Mutating a nanobody against an Actinophytocola DUF1508 protein

The target is a DUF1508 domain-containing protein from Actinophytocola, and this sequence may be just one domain of it: MTPRFRFRRLPDGTIGWMLLGGNNRLIGMAATGSPTPAKAVSGAERAREVVATADITFMVADDRLWYWRIHDAGVLIAVSASGFARRLDALRAAKRFIRAATTAHVQLGVVTVPDRVRERPGPSRTGTR

The binder is a nanobody that starts as: QVQLQESGGGLVQAGGSLRLSCAASGTIFSFLIMGWYRQAPGKERELVAGIQLDGSTNYADSVKSRFTISRDNAKNTVYLQMNSLKPEDTAVYYCAAVPLGDNGKDYWGQGTQVTVSS

Modelled complex:
């Protein structure tokens, strides 16, 4: 399957893009949400244009896992969907994200986010679709 | 399993103030984007305020200038300062968050009751 950008409403009411890989797994997402679907689409298109030349940085979160982050000209634009036990694994994942993002198509439509903290929705294998 | 827990609700007279807090129980982790929602009896849940990792905020029109959302990233906690409370603000208040690294899944708290008497 071809990688694709999908869009979801975030907990702050804004709309964020998500990059789904060829295996339909969430591999990265926008660091910030946009006020409208159109601006979120433009944000995904911009990310596609710039990620190959963007800067990769890393952080260790409170769960003691490594997370990659991607900056365009000092501005944080994307973050990993998963944590990794080793920094090298996070680096490999960031490179995978960049390769997927540069070839991804935009899949229009804003998916609905579940209302409560729970187990995953019934049949869905992707978070917000 | 990580749960979000709201606190700080209660009964207050109109014109009064309350400060709500929302923190993760059990395991500390970083939140990317957080928000407060409310639901009054018989009404749909509505967004009250949101805050992003970079500190950018947004508010429902009905609460602008009266409510302030803030976050303390060191404590993984989000706050809602509610001033000049009105009876129309009576609702169960829920926090919601998407954390870093959990496949973009949303977490929701169990809610805290806010009751504003006239």
């Amino acid at each position: 399957m071809t990688p694709r950008f999908r869009f979801r409403r975030l907990p702050d009411g804004t709309i964020g893009w998500m990059l789904l890989g060829g295996n339909n797994r969430l591999i990265g997402m926008a660091a910030t949400g946009s006020p409208t679907p159109a601006k979120a689409v433009s944000g995904a298109e911009r990310a596609r244009e710039v990620v190959a030349t963007a800067d990769i940085t890393f952080m260790v979160a409170d769960d003691r896992l490594w997370y990659w982050r991607i900056h365009d000209a000092g501005v944080l634009i994307a973050v990993s969907a998963s944590g990794f036990a080793r920094r090298l694994d996070a680096l490999r994942a960031a490179k995978r994200f960049i390769r997927a993002a540069t070839t991804a198509h935009v899949q229009l439509g804003v998916v609905t986010v579940p209302d409560r903290v729970r187990e995953r929705p019934g049949p869905s294998r992707t978070g917000t679709r | 399993q990580v749960q979000l827990q709201e606190s700080g609700g209660g009964l207050v007279q109109a014109g009064g103030s309350l400060r709500l807090s929302c923190a993760a129980s059990g395991t500390i982790f970083s939140f990317l984007i957080m928000g407060w929602y409310r639901q009054a009896p018989g009404k749909e849940r509505e967004l009250v305020a949101g805050i992003q990792l970079d500190g950018s905020t947004n508010y429902a029109d009905s609460v602008k200038s009266r409510f302030t959302i803030s976050r303390d990233n060191a404590k993984n906690t989000v706050y809602l300062q509610m001033n000049s409370l009105k009876p129309e603000d009576t609702a169960v208040y829920y926090c919601a968050a998407v954390p870093l690294g959990d496949n973009g899944k949303d977490y929701w708290g169990q809610g805290t009751q806010v009751t504003v008497s006239s």

The site on the target includes strand residues Arg8, Leu10, Met29, Met59 and Val79, with loops around Pro11, Asp12, Thr32 and Ala81. The structures and binding effects described here, however plausible, are computed and have not been measured.

Numbering runs sequentially along each chain, without an antibody scheme. Residues belong to the nanobody unless called the target's, and CDR1 to CDR3 are its binding loops. Each candidate is compared with the parent sequence, the best design so far, from which it is made.

1. Gly35 in CDR1 only grazes target Pro11. Does the Gly35Met candidate bind the target better or worse than the parent sequence? Far worse; predicted binding drops steeply. The methionine lies against target Pro11 and Asp12, but the nanobody shifts. Tyr37 loses its packing with target Pro11, and the backbone hydrogen bonds from Asn103 to target Ala81 and from Gly104 to target Arg8 disappear. The added bulk probably pushes the partners out of alignment.

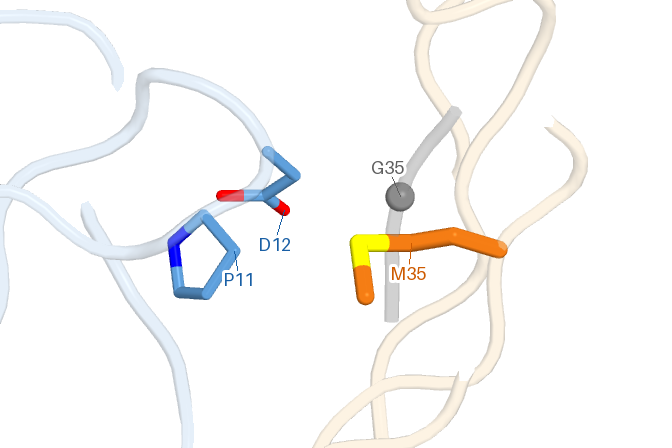
Gly35Met beside target Pro11 and Asp12, with the old residue gray, the new one orange and the target blue. Here and below, any dashes link polar atoms that lie close in one sampled model; the text counts only contacts that most of the models share.

2. How does Gly104Ala change binding, given that this CDR3 glycine hydrogen-bonds through its backbone to target Arg8? It erodes predicted binding. Alanine loses that bond and merely brushes target Leu26, Met29 and Val117. In the shifted pose, Asn103 meets target Met29 but gives up its backbone bond to target Ala81. The loop may need glycine's small size or its unusual backbone freedom.

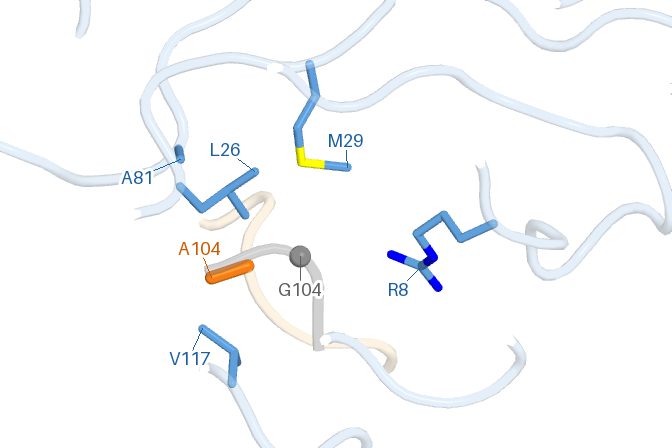
Gly104Ala with target Arg8, Leu26, Met29, Ala81 and Val117.

3. Is binding impaired by Lys105Glu, which reverses the charge of a CDR3 residue with no lasting target contact? Yes, it is predicted to be impaired. Glutamate finds no steady partner either, but the nanobody moves and framework Trp108 leaves target Asp115. Direct contacts at position 105 do not explain the result.

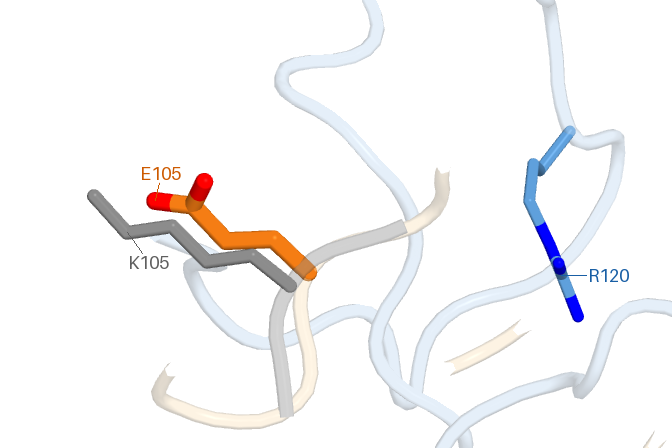
Lys105Glu with target Arg120.

4. In CDR3, Val98 rests against target Pro11 and the Gly104 backbone bonds to target Arg8. Will the target be bound less tightly after Val98Asp/Gly104Asn? Yes, far less tightly, by prediction. No reliable bound arrangement emerges, so the new contacts are unknown. A charge beside the nonpolar proline ring and the loss of glycine could each be costly, but their effects cannot be separated.

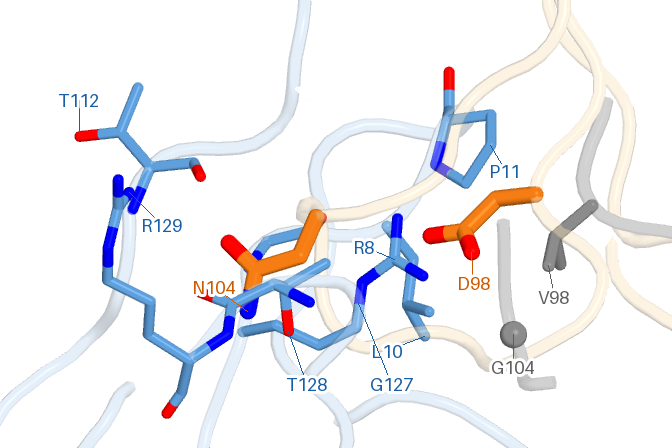
Val98Asp/Gly104Asn laid onto the parent sequence's pose, near target Arg8, Arg9, Leu10 and Pro11.

5. Gln52 in CDR2 lies against target Thr32 and hydrogen-bonds to target Asp12 and the target Gly33 backbone. Does the Gln52His candidate bind better or worse? Worse; modelled binding drops. Histidine keeps those contacts and adds bonds to target Thr14 and the target Ala31 backbone, while Ile33 reaches target Pro11 as the pose changes. The contacts do not explain the loss: extra hydrogen bonds are no guarantee of a better design.

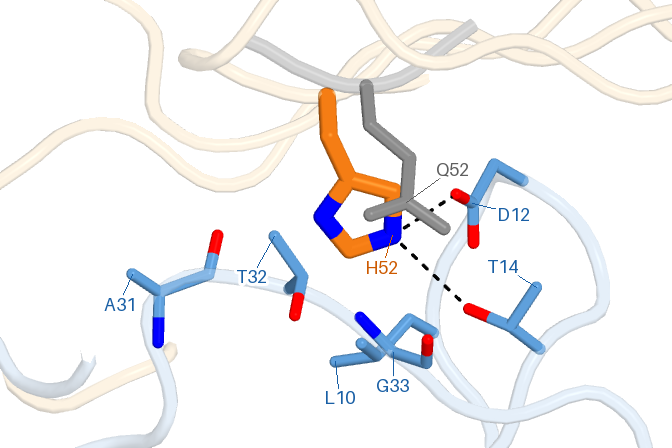
Gln52His among target Asp12, Thr14, Ala31, Thr32 and Gly33.

6. What does Ile33Val do to binding, shortening a CDR1 side chain that sits against target Leu10 and Asp12? It boosts predicted binding, and this candidate becomes the parent sequence. Valine contacts target Leu10, Pro11 and Asp12 as the nanobody resettles, although Gln52 loses its bond to target Asp12 and Trp108 leaves target Asp115. The smaller branched side chain probably lets this target loop nestle more comfortably.

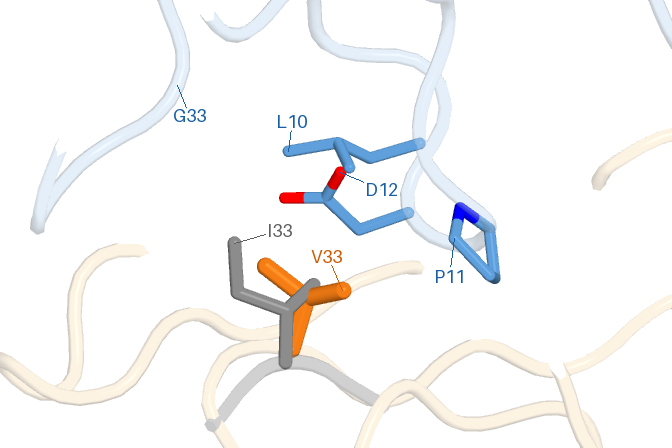
Ile33Val with target Leu10, Pro11, Asp12 and Gly33.

7. Is binding impaired by Gly35Arg, at the CDR1 glycine that lightly touches target Pro11? Yes, severely, according to the prediction. The nanobody cannot be placed on the target with confidence. Since uncharged methionine also fares badly here, lack of room is a likelier common cause than charge.

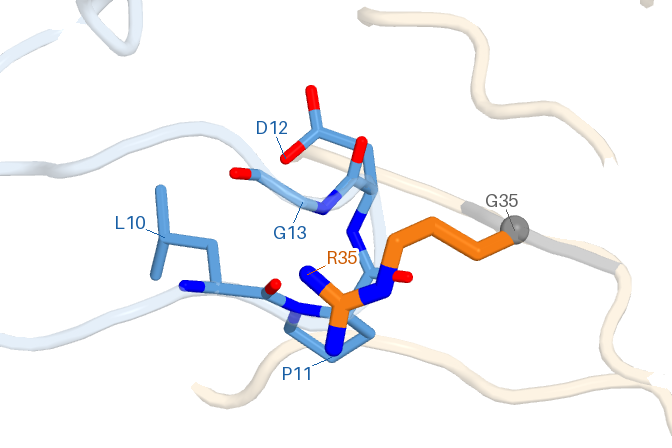
Gly35Arg laid onto the parent sequence's pose, beside target Leu10, Pro11, Asp12 and Gly13.

8. Will the target be held less tightly after Asn58Met, which replaces a CDR2 residue hydrogen-bonded to the backbone of target Asp12? Yes, a looser hold is expected. Methionine only skims target Asp12, though Gln52 regains its bond to that residue. The likely cost is the asparagine amide, whose hydrogen bond a nonpolar side chain cannot reproduce.

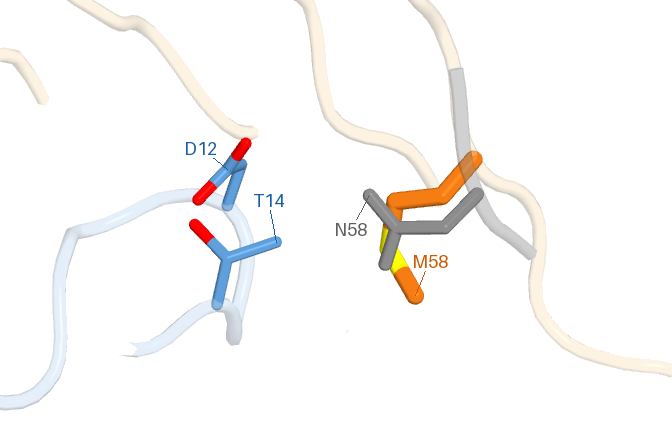
Asn58Met with target Asp12 and Thr14.

9. Gly101 in CDR3 lies loosely along target Tyr67 and the target stretch from Ser80 to Gly83. Does the Gly101Leu candidate hold the target better or worse? Much worse; computed binding falls sharply. Leucine leans on target Tyr67 and Trp108 reaches target Val117, but the pose moves, and Asp102 and Asn103 lose their backbone bonds to target Ala81. The new packing appears to be a poor trade for that backbone pairing.

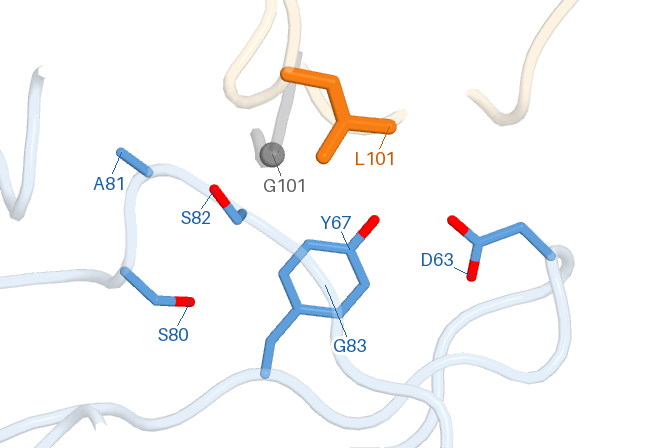
Gly101Leu with target Tyr67, Ser80, Ala81, Ser82 and Gly83.

10. Ile28 in CDR1 hardly touches target Asp62, and Asp54 in CDR2 just reaches target Thr32. How does Ile28Arg/Asp54His change binding? It weakens it in the prediction. Arg28 settles against target Asp62 and His54 against target Leu76. In the altered pose, Gln52 bonds to target Asp12, Asn103 bonds to target Ser82, and Leu100 meets target Met59. These gains leave the decline unexplained, and neither mutation can be singled out.

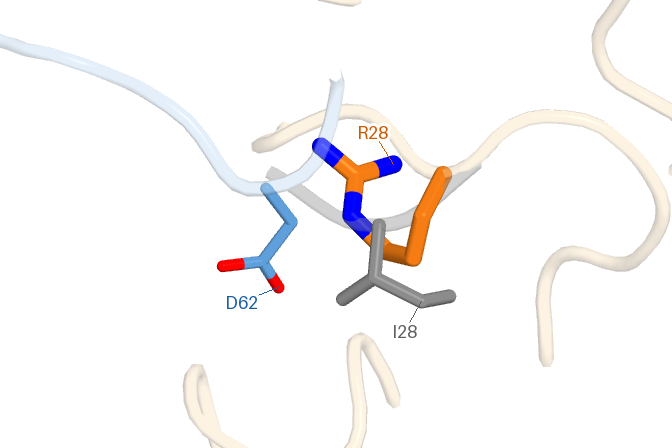
Ile28Arg beside target Asp62.

11. With Val33 now in place, is binding impaired by Gly104Ala, at the glycine whose backbone still bonds to target Arg8? Yes, greatly, as modelled. Alanine only grazes target Arg8 and Leu26, and Asp102 and Asn103 come unpaired from target Ala81. The displaced nanobody gains packing with target Met59, Val113 and Val117, yet even a methyl group seems enough to disturb the CDR3 backbone.

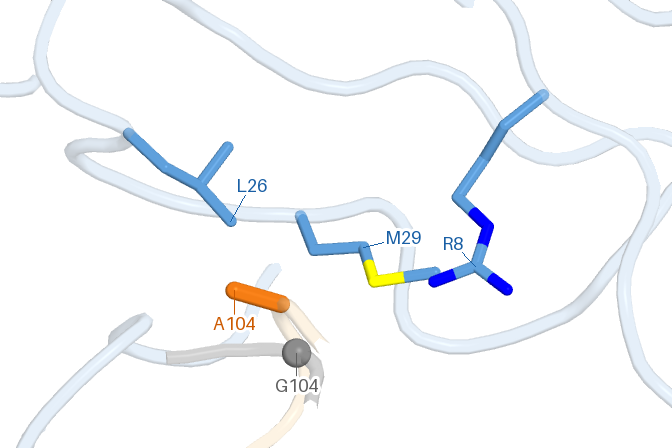
Gly104Ala with target Arg8, Leu26 and Met29.

12. In CDR3, Ala97 brushes target Pro11 and Leu100 rests on target Val79. Will the target be bound less tightly after Ala97Met/Leu100Arg? Yes, predicted binding is far weaker. Met97 still scarcely reaches target Pro11, while Arg100 lies against target Met59 and close to the positive target Arg69. Leu32 trades target Ala31 for target Val79. Charge repulsion and lost hydrophobic packing at position 100 are plausible causes, though Met97 may contribute.

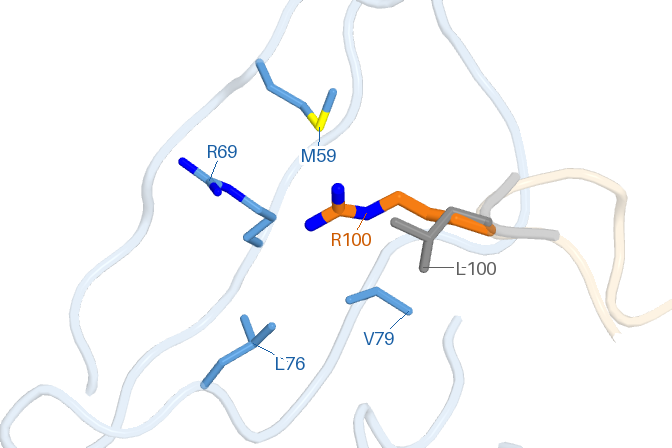
Leu100Arg among target Met59, Arg69, Leu76 and Val79.

13. Does Gly104Lys bind better or worse than the parent sequence, with its glycine backbone bonded to target Arg8? Far worse; expected binding drops heavily. Lysine loses that bond and makes only glancing contact with target Leu26. The pose shifts, and Asp102 and Asn103 again lose their bonds to target Ala81. The resemblance to alanine suggests that losing glycine matters more than adding charge.

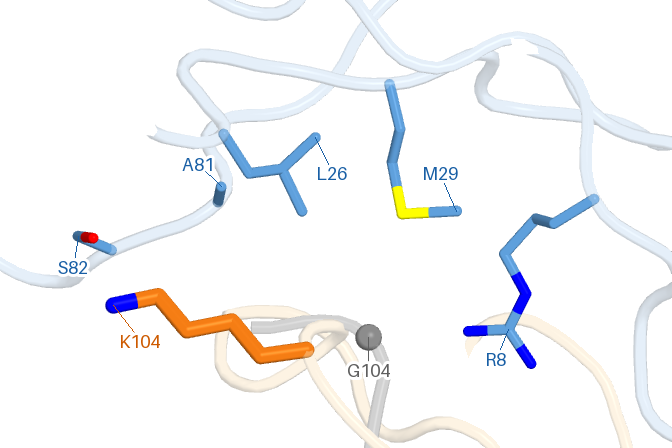
Gly104Lys with target Arg8, Leu26, Met29, Ala81 and Ser82.

14. In CDR3, Ala96 sits against target Pro11 and Asn103 pairs backbone to backbone with target Ala81. What effect does Ala96Asn/Asn103Glu have? It erodes computed binding. The new residues keep those contacts, and a change of pose brings Gln52 to target Asp12 and Leu100 to target Met59. The contacts offer no clear cause, and either mutation could be responsible.

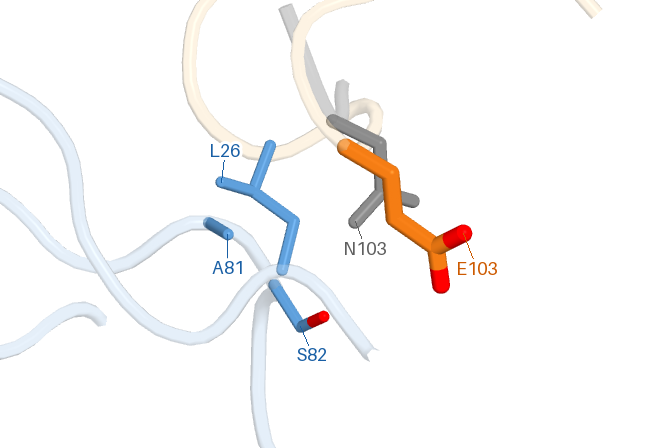
Asn103Glu with target Leu26, Ala81 and Ser82.

15. Phe29 in CDR1 grazes target Ala61, while Gln52 lies on target Thr32 and bonds to the target Gly33 backbone. Is binding impaired by Phe29Trp/Gln52Leu? Yes, the predicted impairment is large. Trp29 only brushes target Asp62, and Leu52 stays on target Thr32 without the hydrogen bond. Leu100 gains target Met59 and Tyr67 as the nanobody moves. Taken with the histidine result, this suggests that glutamine's shape and polarity both matter, although tryptophan may share the blame.

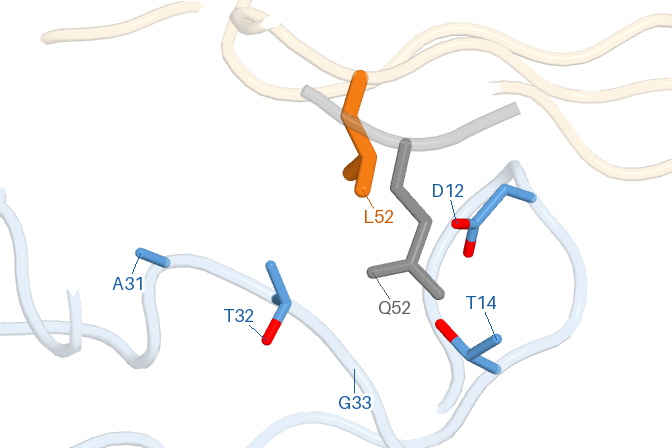
Gln52Leu among target Asp12, Thr14, Ala31, Thr32 and Gly33.

16. Will the target be bound less tightly after Leu100Ile, which reshapes the CDR3 side chain resting on target Val79? No, more tightly, by prediction, and the mutation joins Val33 in the parent sequence. Isoleucine still contacts target Val79 in an adjusted pose. No new contact explains the gain, though branching nearer the backbone may improve the fit or steady the loop.

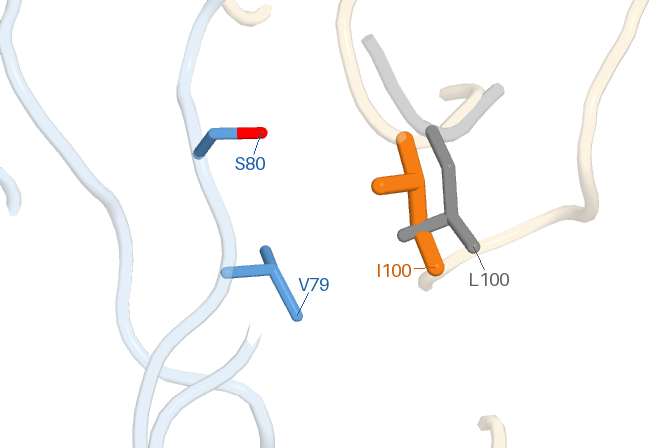
Leu100Ile with target Val79 and Ser80.

17. Asp54 lightly touches target Thr32, and the Gly104 backbone bonds to target Arg8. Is the Asp54Lys/Gly104Asp candidate a better or worse binder? Much worse; modelled binding drops a long way. Lys54 remains marginal, Asp104 loses the bond to target Arg8, and Asn103 parts from target Ala81. Gains elsewhere, including a backbone bond between Gly101 and target Ser80, do not compensate. Earlier candidates point toward position 104, but this pair does not isolate it.

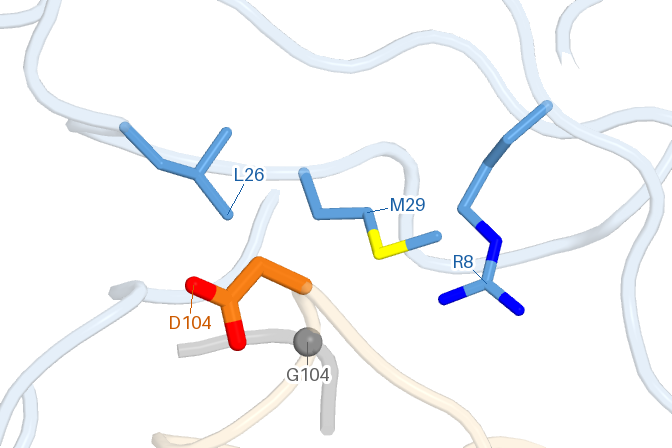
Gly104Asp with target Arg8, Leu26 and Met29.

18. Met34 in CDR1 just reaches target Asp12, while Asp106 in CDR3 forms a salt bridge with target Arg8 and lies against target Pro11. How does Met34Val/Asp106Glu change binding? It boosts predicted binding, and both mutations are kept. Each new residue preserves its predecessor's contacts. Leu32 gains target Met29, and Gln52 recovers its bond to target Asp12 while losing packing against target Gly33. Glutamate's longer reach may ease the salt bridge, or valine may adjust CDR1, but neither is tested alone.

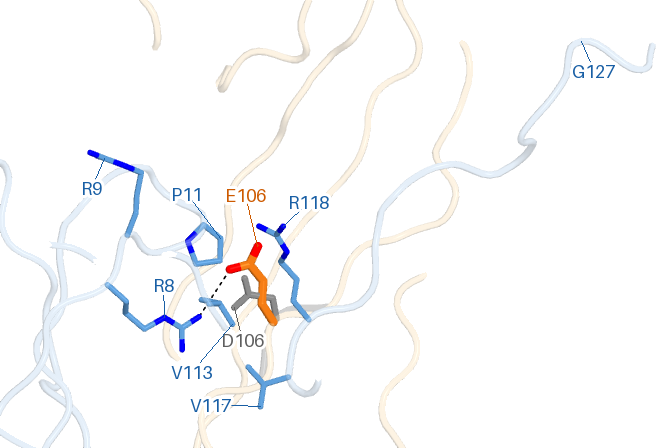
Asp106Glu with target Arg8, Arg9, Pro11, Val113 and Val117.

The best design overall carries Ile33Val/Met34Val/Leu100Ile/Asp106Glu. Its interface is modelled with confidence, and it is predicted to bind far better than the starting nanobody. Its sequence is: QVQLQESGGGLVQAGGSLRLSCAASGTIFSFLVVGWYRQAPGKERELVAGIQLDGSTNYADSVKSRFTISRDNAKNTVYLQMNSLKPEDTAVYYCAAVPIGDNGKEYWGQGTQVTVSS

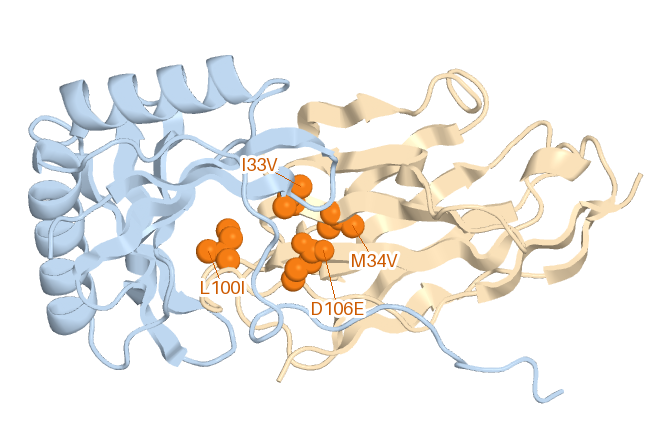
The whole final complex, with the target pale blue, the nanobody pale orange and the side chains that differ from the start as orange spheres.

Around target Leu10, Pro11 and Asp12, the predictions favor a close, uncrowded fit: a small branched valine at 33 and glycine at 35, with Tyr37, Leu47 and Val98 supplying further packing. They favor amides at 52 and 58, which hydrogen-bond to the target's loops. Phe29 and Leu32 provide nonpolar contact nearby, and target Val79 is best served by isoleucine among the residues tried at 100.

Further along CDR3, the predictions favor glycines at 101 and 104, which appear to let Asp102 and Asn103 pair with the backbone of target Ala81. Target Arg8 is held by the Gly104 backbone and an acidic side chain at 106, with glutamate favored when it arrives together with Val34. The predictions argue against bulk at the three glycines, against a nonpolar residue at 58 and, less certainly, against positive charge near target Arg69. Above all, they disfavor new side-chain contacts that come at the expense of the CDR3 backbone hydrogen bonds.